Scientist: How does a binder cover a hydrophobic patch while accommodating the charged side chains around it? That is the problem on this helix-turn-helix domain-containing protein from Lactobacillus.

The target sequence is: MKIGQALKEERQKLGLTQEQMIKGIINKGHYSKIERGLESTSIDTLFRILLKHHIDISDFFNKVKDN

The starting nanobody is: QVQLVETGGGLVQPGGSLRLSCAASGFLSDDYVIGWARQVPGKGLEWVSYIASSGEPIYQDSVKGRFTISRDNAKSTVYLQMNSLKPEDTAVYYCATYSIDYYSYSLRSSWGQGTQVTVSS

Modelled complex:
């Protein structure tokens, strides 16, 4: 699973809009492209999103690895 | 390849302080985070604090205000200052670095061997 796809799954599991997922981190336009695999994210941005929503980093990257 | 060596663990009383050091050697890309995770007895591995090359530090809520991460780029060393320590902070602390391989969209990680921190009366 690609990183953008995994982020979308976590966001939907939490019932969040894209804006709620990334408020205070990046703009929504950039995030929409990241979810669709159209842009890369920096590791800093990724970690900020995961930590903001208490998403377990190891569990998240296990999903990415399975792709 | 990156090698990480942690030092500074030990036994300390509740309310005490410790300073952990992580010396990094080898190649680090320009887009990485480095920081600390801990293995708490009876629980899984949990993140503590990370700092990116271009970003401000990030802290788990339970350590915010008590722990401070800093970096000395000249020494290739990352520090974790742990103040107001509590028994629940008892863990093996690992220095870790992460980067993304943008060709495969996969996480690359490197880990140290760990240093024990014990907070007990």
């Amino acid at each position: 699973m690609k990183i953008g796809q995994a982020l979308k799954e976590e966001r939907q599991k939490l019932g969040l809009t894209q804006e709620q997922m990334i408020k205070g981190i990046i703009n929504k336009g950039h995030y929409s492209k990241i979810e669709r695999g159209l842009e890369s994210t920096s590791i800093d941005t990724l970690f900020r999103i995961l930590l903001k929503h208490h998403i377990d980093i190891s569990d998240f990257f296990n999903k990415v690895k399975d792709n | 390849q990156v090698q990480l060596v942690e030092t500074g663990g030990g036994l300390v009383q509740p309310g005490g302080s410790l300073r952990l050091s992580c010396a990094a050697s080898g190649f680090l890309s320009d887009d990485y985070v480095i920081g600390w995770a801990r293995q708490v007895p009876g629980k899984g591995l949990e993140w503590v604090s990370y700092i990116a090359s271009s970003g401000e530090p990030i802290y788990q809520d339970s350590v915010k205000g008590r722990f401070t991460i800093s970096r000395d780029n000249a020494k290739s060393t990352v520090y974790l200052q742990m103040n107001s320590l509590k028994p629940e902070d008892t863990a093996v602390y690992y220095c870790a670095t992460y980067s993304i391989d943008y060709y495969s969209y996969s996480l690359r990680s490197s880990w140290g061997q760990g240093t024990q921190v014990t907070v007990s009366s």

Colleague: The structures and outcomes here are all computed predictions, judged at the interface, rather than measurements. Numbering runs sequentially along each chain, not by an antibody scheme.

The target's helices present hydrophobic I3, I43, F47, L51, I57 and F61 alongside charged D44 and R48. The binder initially meets the hydrophobic residues with V33 in CDR1, framework W47, Y50 and I58 in CDR2, and Y98, I100 and L107 in CDR3. Each design is compared with the best so far, the working design.

Scientist: What does the binder substitution Y32D do to binding?

Colleague: It is predicted to impair binding. Y32 in CDR1 only grazes target I43, yet with aspartate the binder cannot be placed reliably. The ring may support the loop's shape.

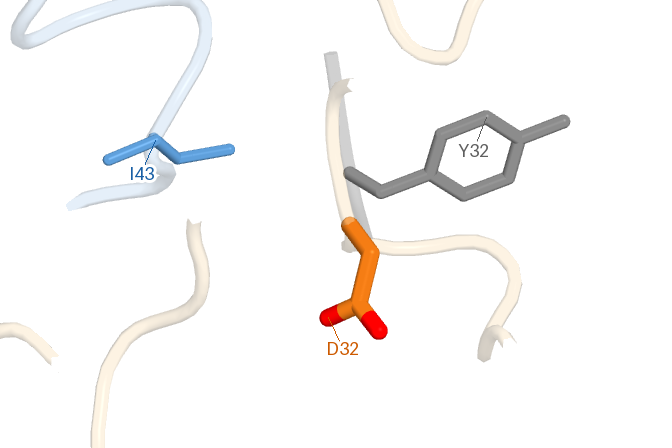
Y32D near target I43, with the old side chain gray, the new one orange and target residues blue. Only one of the repeated predictions is pictured each time, with dashes for its possible hydrogen bonds; the text follows the consensus of the predictions, so the two can differ.

Scientist: Can you help me understand how Y98S affects recognition?

Colleague: Predicted recognition suffers. Y98 in CDR3 rests against target I43 and F47, while the serine design has no dependable binding arrangement. A small polar group probably cannot cover that hydrophobic surface.

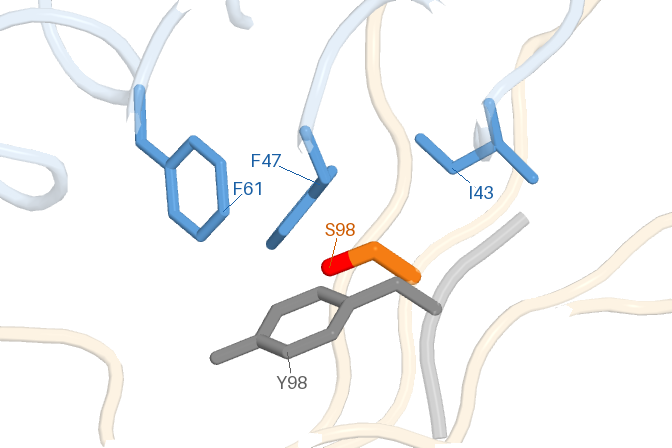
Y98S with target I43, F47 and F61.

Scientist: Is Y98N worth pursuing?

Colleague: No, it is expected to bind worse, and its placement is again uncertain. An amide seems no substitute for a ring against target I43 and F47. The starting sequence remains the working design.

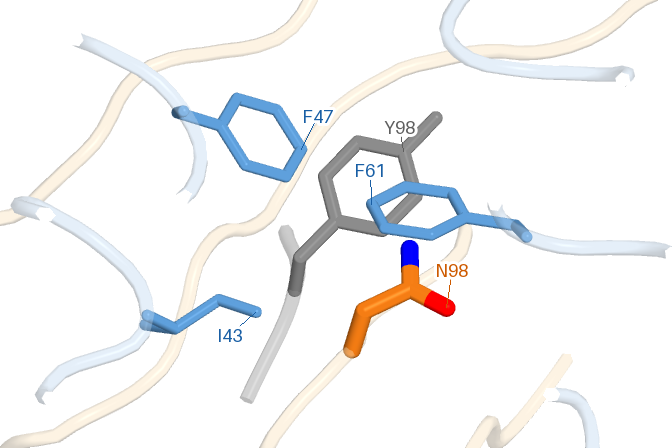
Y98N with target I43, F47 and F61.

Scientist: Explain what A52L does to binding.

Colleague: It greatly enhances predicted binding. A52 in CDR2 touches target D44, and leucine reaches R48 as well. Binder S53 now hydrogen-bonds to D44 through its side chain and backbone, and S54 through its backbone, although binder D31 loses contact with target S42. Leucine plausibly fills spare room and settles the loop where it can satisfy the carboxylate. A52L enters the working design.

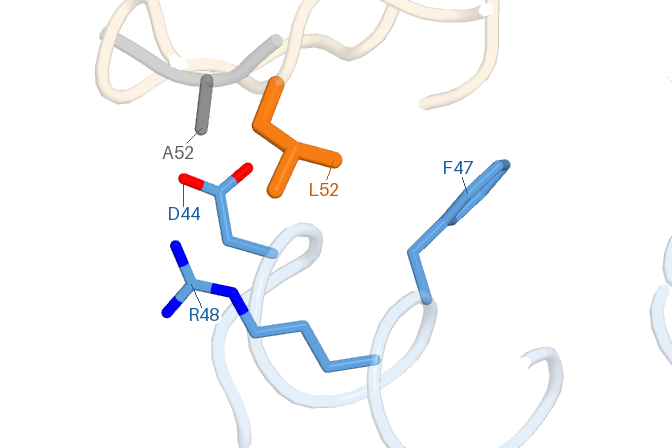
A52L with target D44, F47 and R48.

Scientist: How do S106T and S109D together affect recognition?

Colleague: Modelled recognition improves, and both CDR3 substitutions are kept. Position 106 has no lasting target contact either way. S109 only brushes target F61, whereas aspartate lies against it and forms a salt bridge with target K65. That charge pair is a plausible explanation, but neither substitution is tested alone.

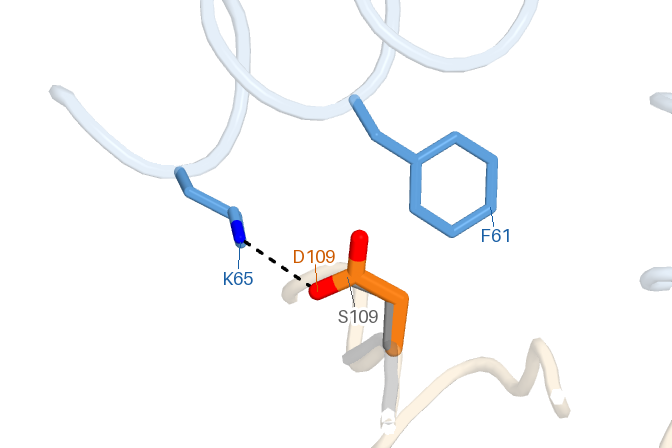
S109D with target F61 and K65.

Scientist: Is Y32E with S99R worth pursuing?

Colleague: No, it is predicted to bind worse. Position 32 still grazes target I43, while arginine in CDR3 gives up S99's faint contacts with I43 and F61. Binder L52 shifts from target D44 and R48 to F47, which Y98 leaves. Despite some new hydrophobic contacts, the rearrangement seems unfavorable, and either substitution could be responsible.

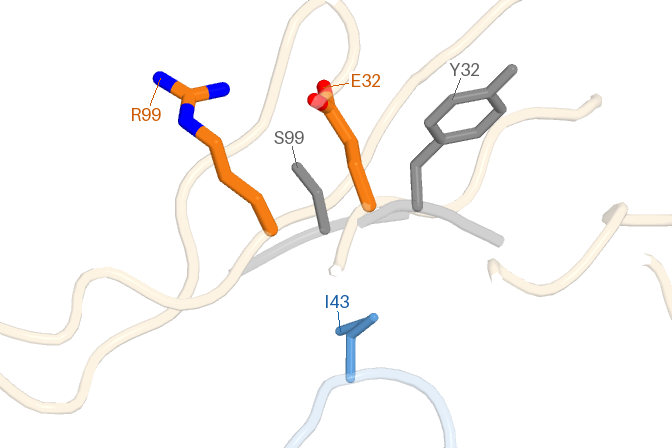
Y32E and S99R with target I43.

Scientist: What does Y105D do to binding?

Colleague: It impairs computed binding. In the working design, Y105 in CDR3 lies against target I3 and S40 and hydrogen-bonds to the T41 backbone. Aspartate trades these for a backbone hydrogen bond with I3, and binder D101 ends up near target D66, a like charge. The added charge may pull the loop into a poorer arrangement.

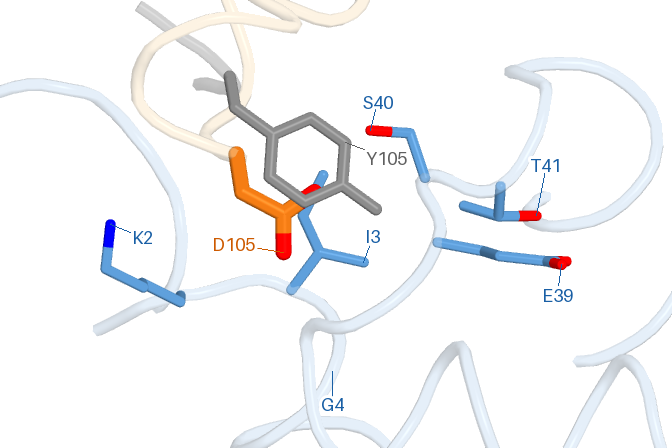
Y105D with target I3, S40, T41 and their neighbors.

Scientist: I wonder how Y105K affects recognition.

Colleague: Recognition is predicted to suffer. Lysine touches target G37 and makes a backbone hydrogen bond with I3 in place of the tyrosine's contacts, while binder Y102 loses its bond to target T41. Charge of either sign seems poorly suited here, perhaps because hydrophobic I3 is so close.

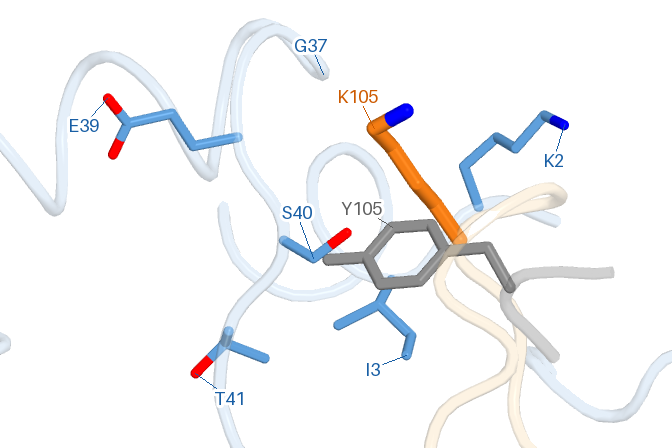
Y105K with target I3, G37, T41 and their neighbors.

Scientist: Is the I34M design worth pursuing?

Colleague: Yes, it is expected to bind better, and it becomes the working design. Neither residue at this CDR1 position holds a contact with the target. However, binder Y50 gains target L51 and I57, and L52 gains F47. This position usually faces the nanobody's core, so methionine may adjust the binding surface from beneath.

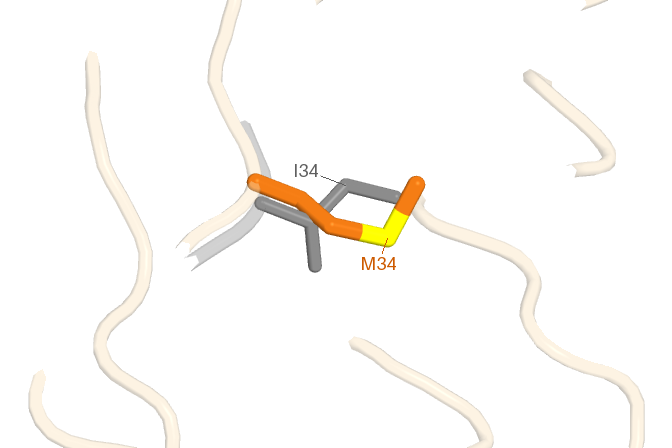
I34M, with no target residue close enough to draw.

Scientist: Explain what S54N with I100V does to binding.

Colleague: The pair impairs predicted binding. In CDR2, N54 keeps the backbone bond to target D44 but loses serine's hydrogen bond to R48. In CDR3, the shorter V100 keeps target I43 but loses T41 and S42, and binder Y102 and Y105 lose their bonds to T41. Isoleucine may brace that part of the loop, though the two effects cannot be separated.

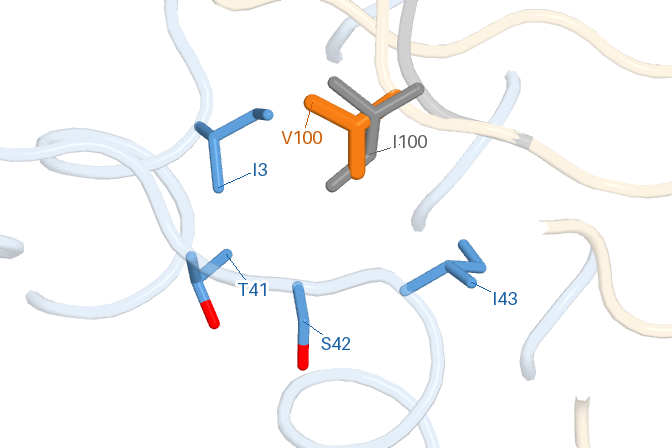
I100V with target I3, T41, S42 and I43.

Scientist: What happens to recognition with Y50H and Y105R?

Colleague: It suffers badly in the prediction. Y50 spans target F47, L51 and I57, whereas the smaller, more polar histidine reaches only F47. R105 merely skims target I3, G37 and S40, without the bond to T41. Reduced hydrophobic coverage and a charge at 105 could both contribute.

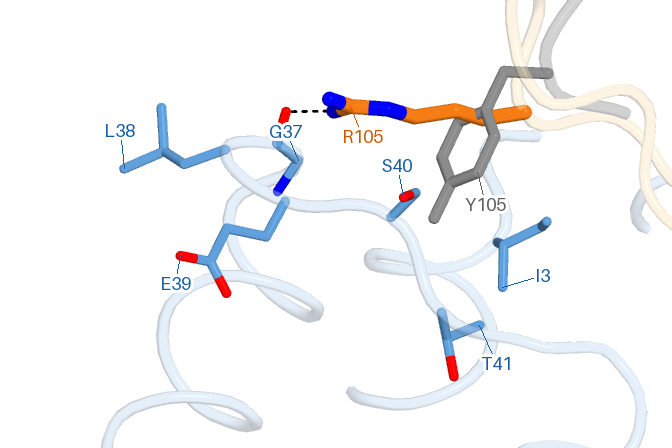
Y105R with target I3, G37, S40 and their neighbors.

Scientist: Is Y102R with Y105L worth taking further?

Colleague: No, modelled binding is worse. Y102 in CDR3 touches target S40 and hydrogen-bonds to the T41 backbone, while arginine finds no stable partner. L105 keeps S40 and gains a backbone bond with target I3, but also lets go of T41. Losing both tyrosines may loosen the hold on this target loop.

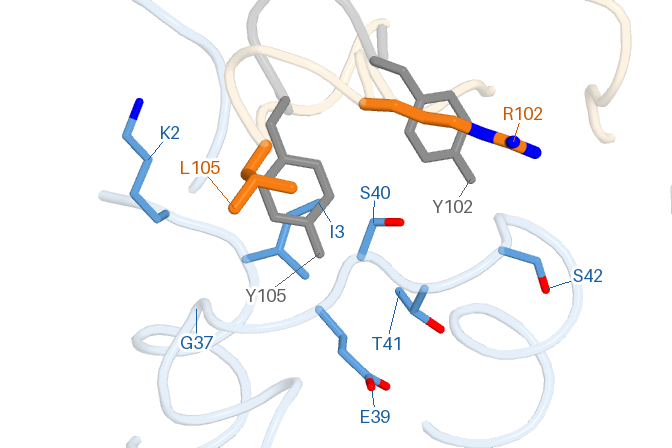
Y102R and Y105L with target I3, S40, T41 and their neighbors.

Scientist: What does L52D do to binding?

Colleague: It severely impairs predicted binding. Leucine fits against target D44, F47 and R48, whereas aspartate keeps only D44, putting negative charges side by side. Binder S54 loses its backbone bond to D44, and binder E56 its salt bridge with R48. Repulsion and lost packing probably unsettle CDR2 together.

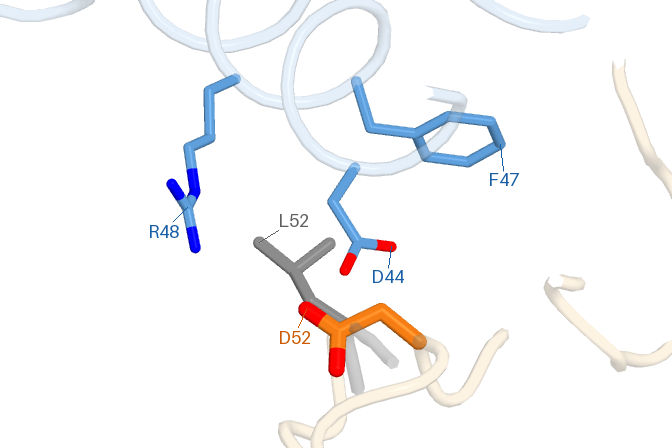
L52D with target D44, F47 and R48.

Scientist: Help me understand the effect of L107W on recognition.

Colleague: Computed recognition suffers greatly. L107 in CDR3 nestles among target I3, L46, F60, F61 and V64. Tryptophan contacts F61, V64 and K65 and hydrogen-bonds to the F61 backbone, but loses I3, L46 and F60. It appears too bulky for the hydrophobic pocket, and the new bond does not make up for that.

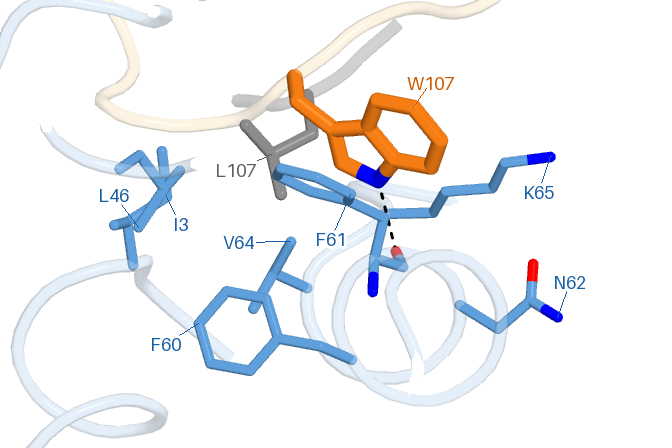
L107W with target I3, L46, F60, F61, V64 and their neighbors.

Scientist: Is L107A with D109S worth pursuing?

Colleague: No, it is predicted to bind worse. Alanine retains target I3 and F61 and makes a backbone bond with V64, but no longer reaches L46 or F60. Serine gives up the salt bridge to target K65, and binder Y102 and Y105 lose their bonds to T41. An underfilled pocket, the missing charge pair or both may be responsible.

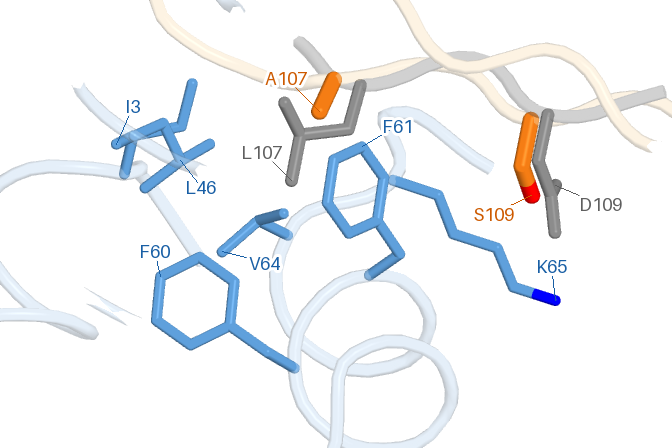
L107A and D109S with target I3, L46, F60, F61, V64 and K65.

Scientist: Explain what S54G does to binding.

Colleague: It leaves predicted binding about the same, so serine stays. Glycine loses the hydrogen bond to target R48 but keeps the backbone bond to D44, which needs no side chain. The bond to R48 therefore seems dispensable.

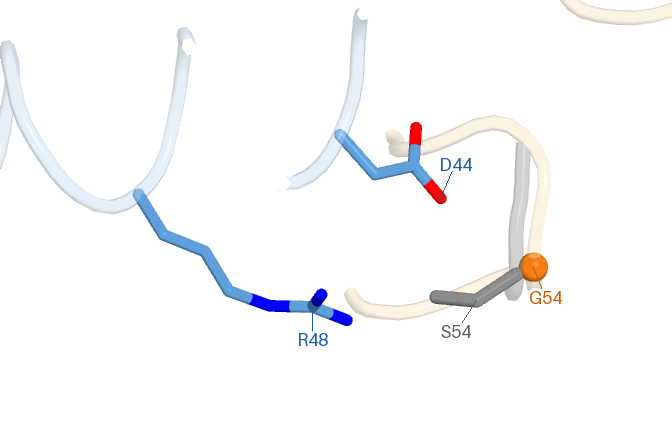
S54G with target D44 and R48.

Scientist: How does R108K affect recognition?

Colleague: Modelled recognition looks essentially the same. Both of these positive side chains in CDR3 only brush target F61, so little changes at the interface. The working design keeps arginine.

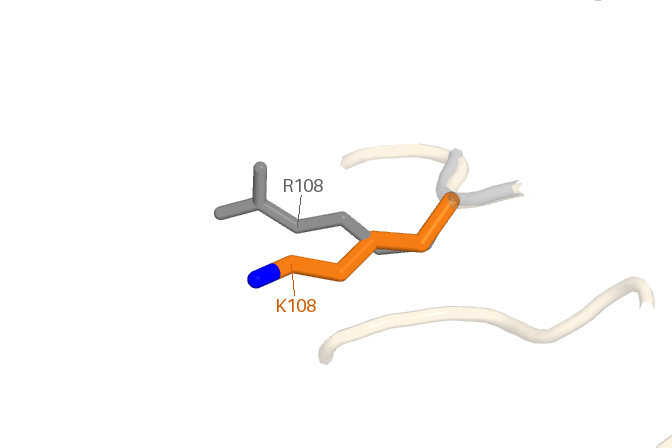
R108K, with no target residue close enough to draw.

Scientist: Is Y105G worth pursuing?

Colleague: Not for binding, which is predicted to be about unchanged, so tyrosine stays. Glycine loses the contacts with target S40 and T41 and only grazes I3, while binder I100 picks up I3. That gain also appears in poorer designs, so the contacts do not fully explain the result. It suggests that Y105D and Y105K suffer more from what they introduce than from losing the ring.

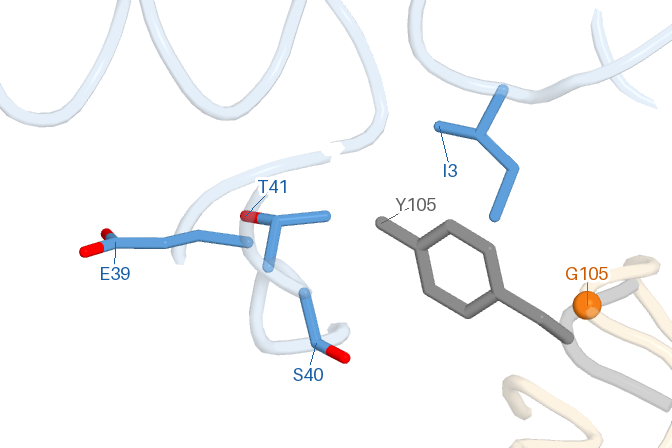
Y105G with target I3, E39, S40 and T41.

Scientist: What does S99D do to binding?

Colleague: It leaves computed binding essentially unchanged and is not carried forward. Serine and aspartate at this CDR3 position both make only glancing contact with target I43 and F61, so the charge probably stays clear of the hydrophobic patch.

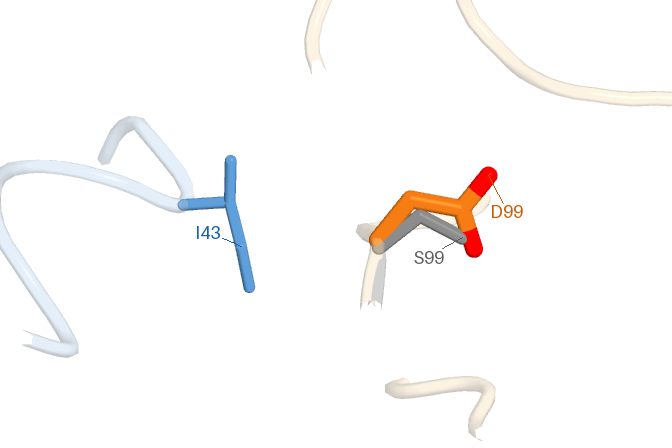
S99D with target I43.

Scientist: Which design is best overall?

Colleague: The one carrying I34M, A52L, S106T and S109D. It is predicted to bind far better than the starting nanobody, and its interface is modelled with confidence.

Its sequence is: QVQLVETGGGLVQPGGSLRLSCAASGFLSDDYVMGWARQVPGKGLEWVSYILSSGEPIYQDSVKGRFTISRDNAKSTVYLQMNSLKPEDTAVYYCATYSIDYYSYTLRDSWGQGTQVTVSS

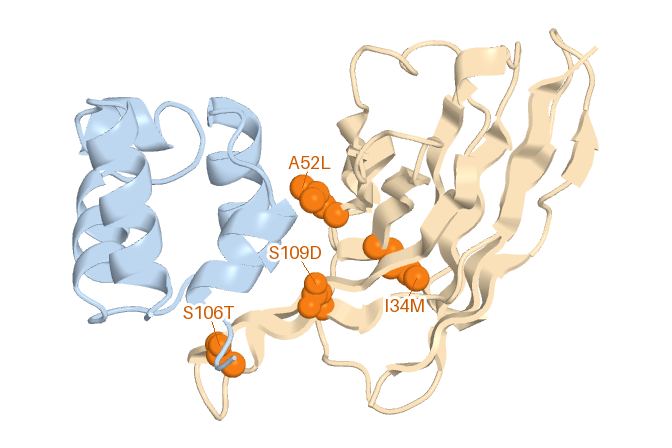
The whole final complex, with the target pale blue, the binder pale orange and side chains that differ from the start as orange spheres.

Scientist: So what does this target want from a binder?

Colleague: The predictions favor well-fitted hydrophobic side chains with polar partners around them. Aromatic Y50 and Y98, helped by V33 and I58, cover the target surface around F47. Leucine at 107 fills the pocket lined by target L46 and F60. Leucine at 52 sits against target D44, F47 and R48, with binder S53 and the backbone of 54 hydrogen-bonding to D44. Acidic residues at 56 and 109 pair with target R48 and K65, while binder I100 and Y102 hold the target's S40 to I43 stretch. Methionine at 34 appears to help indirectly.

The predictions tolerate glycine at binder position 54 or 105, aspartate at 99 and lysine at 108. They disfavor aspartate at 32, small polar residues at 98 and either charge at 105. Among single substitutions, the ones most to avoid are an acid at 52, facing target D44, and a side chain as bulky as tryptophan at 107.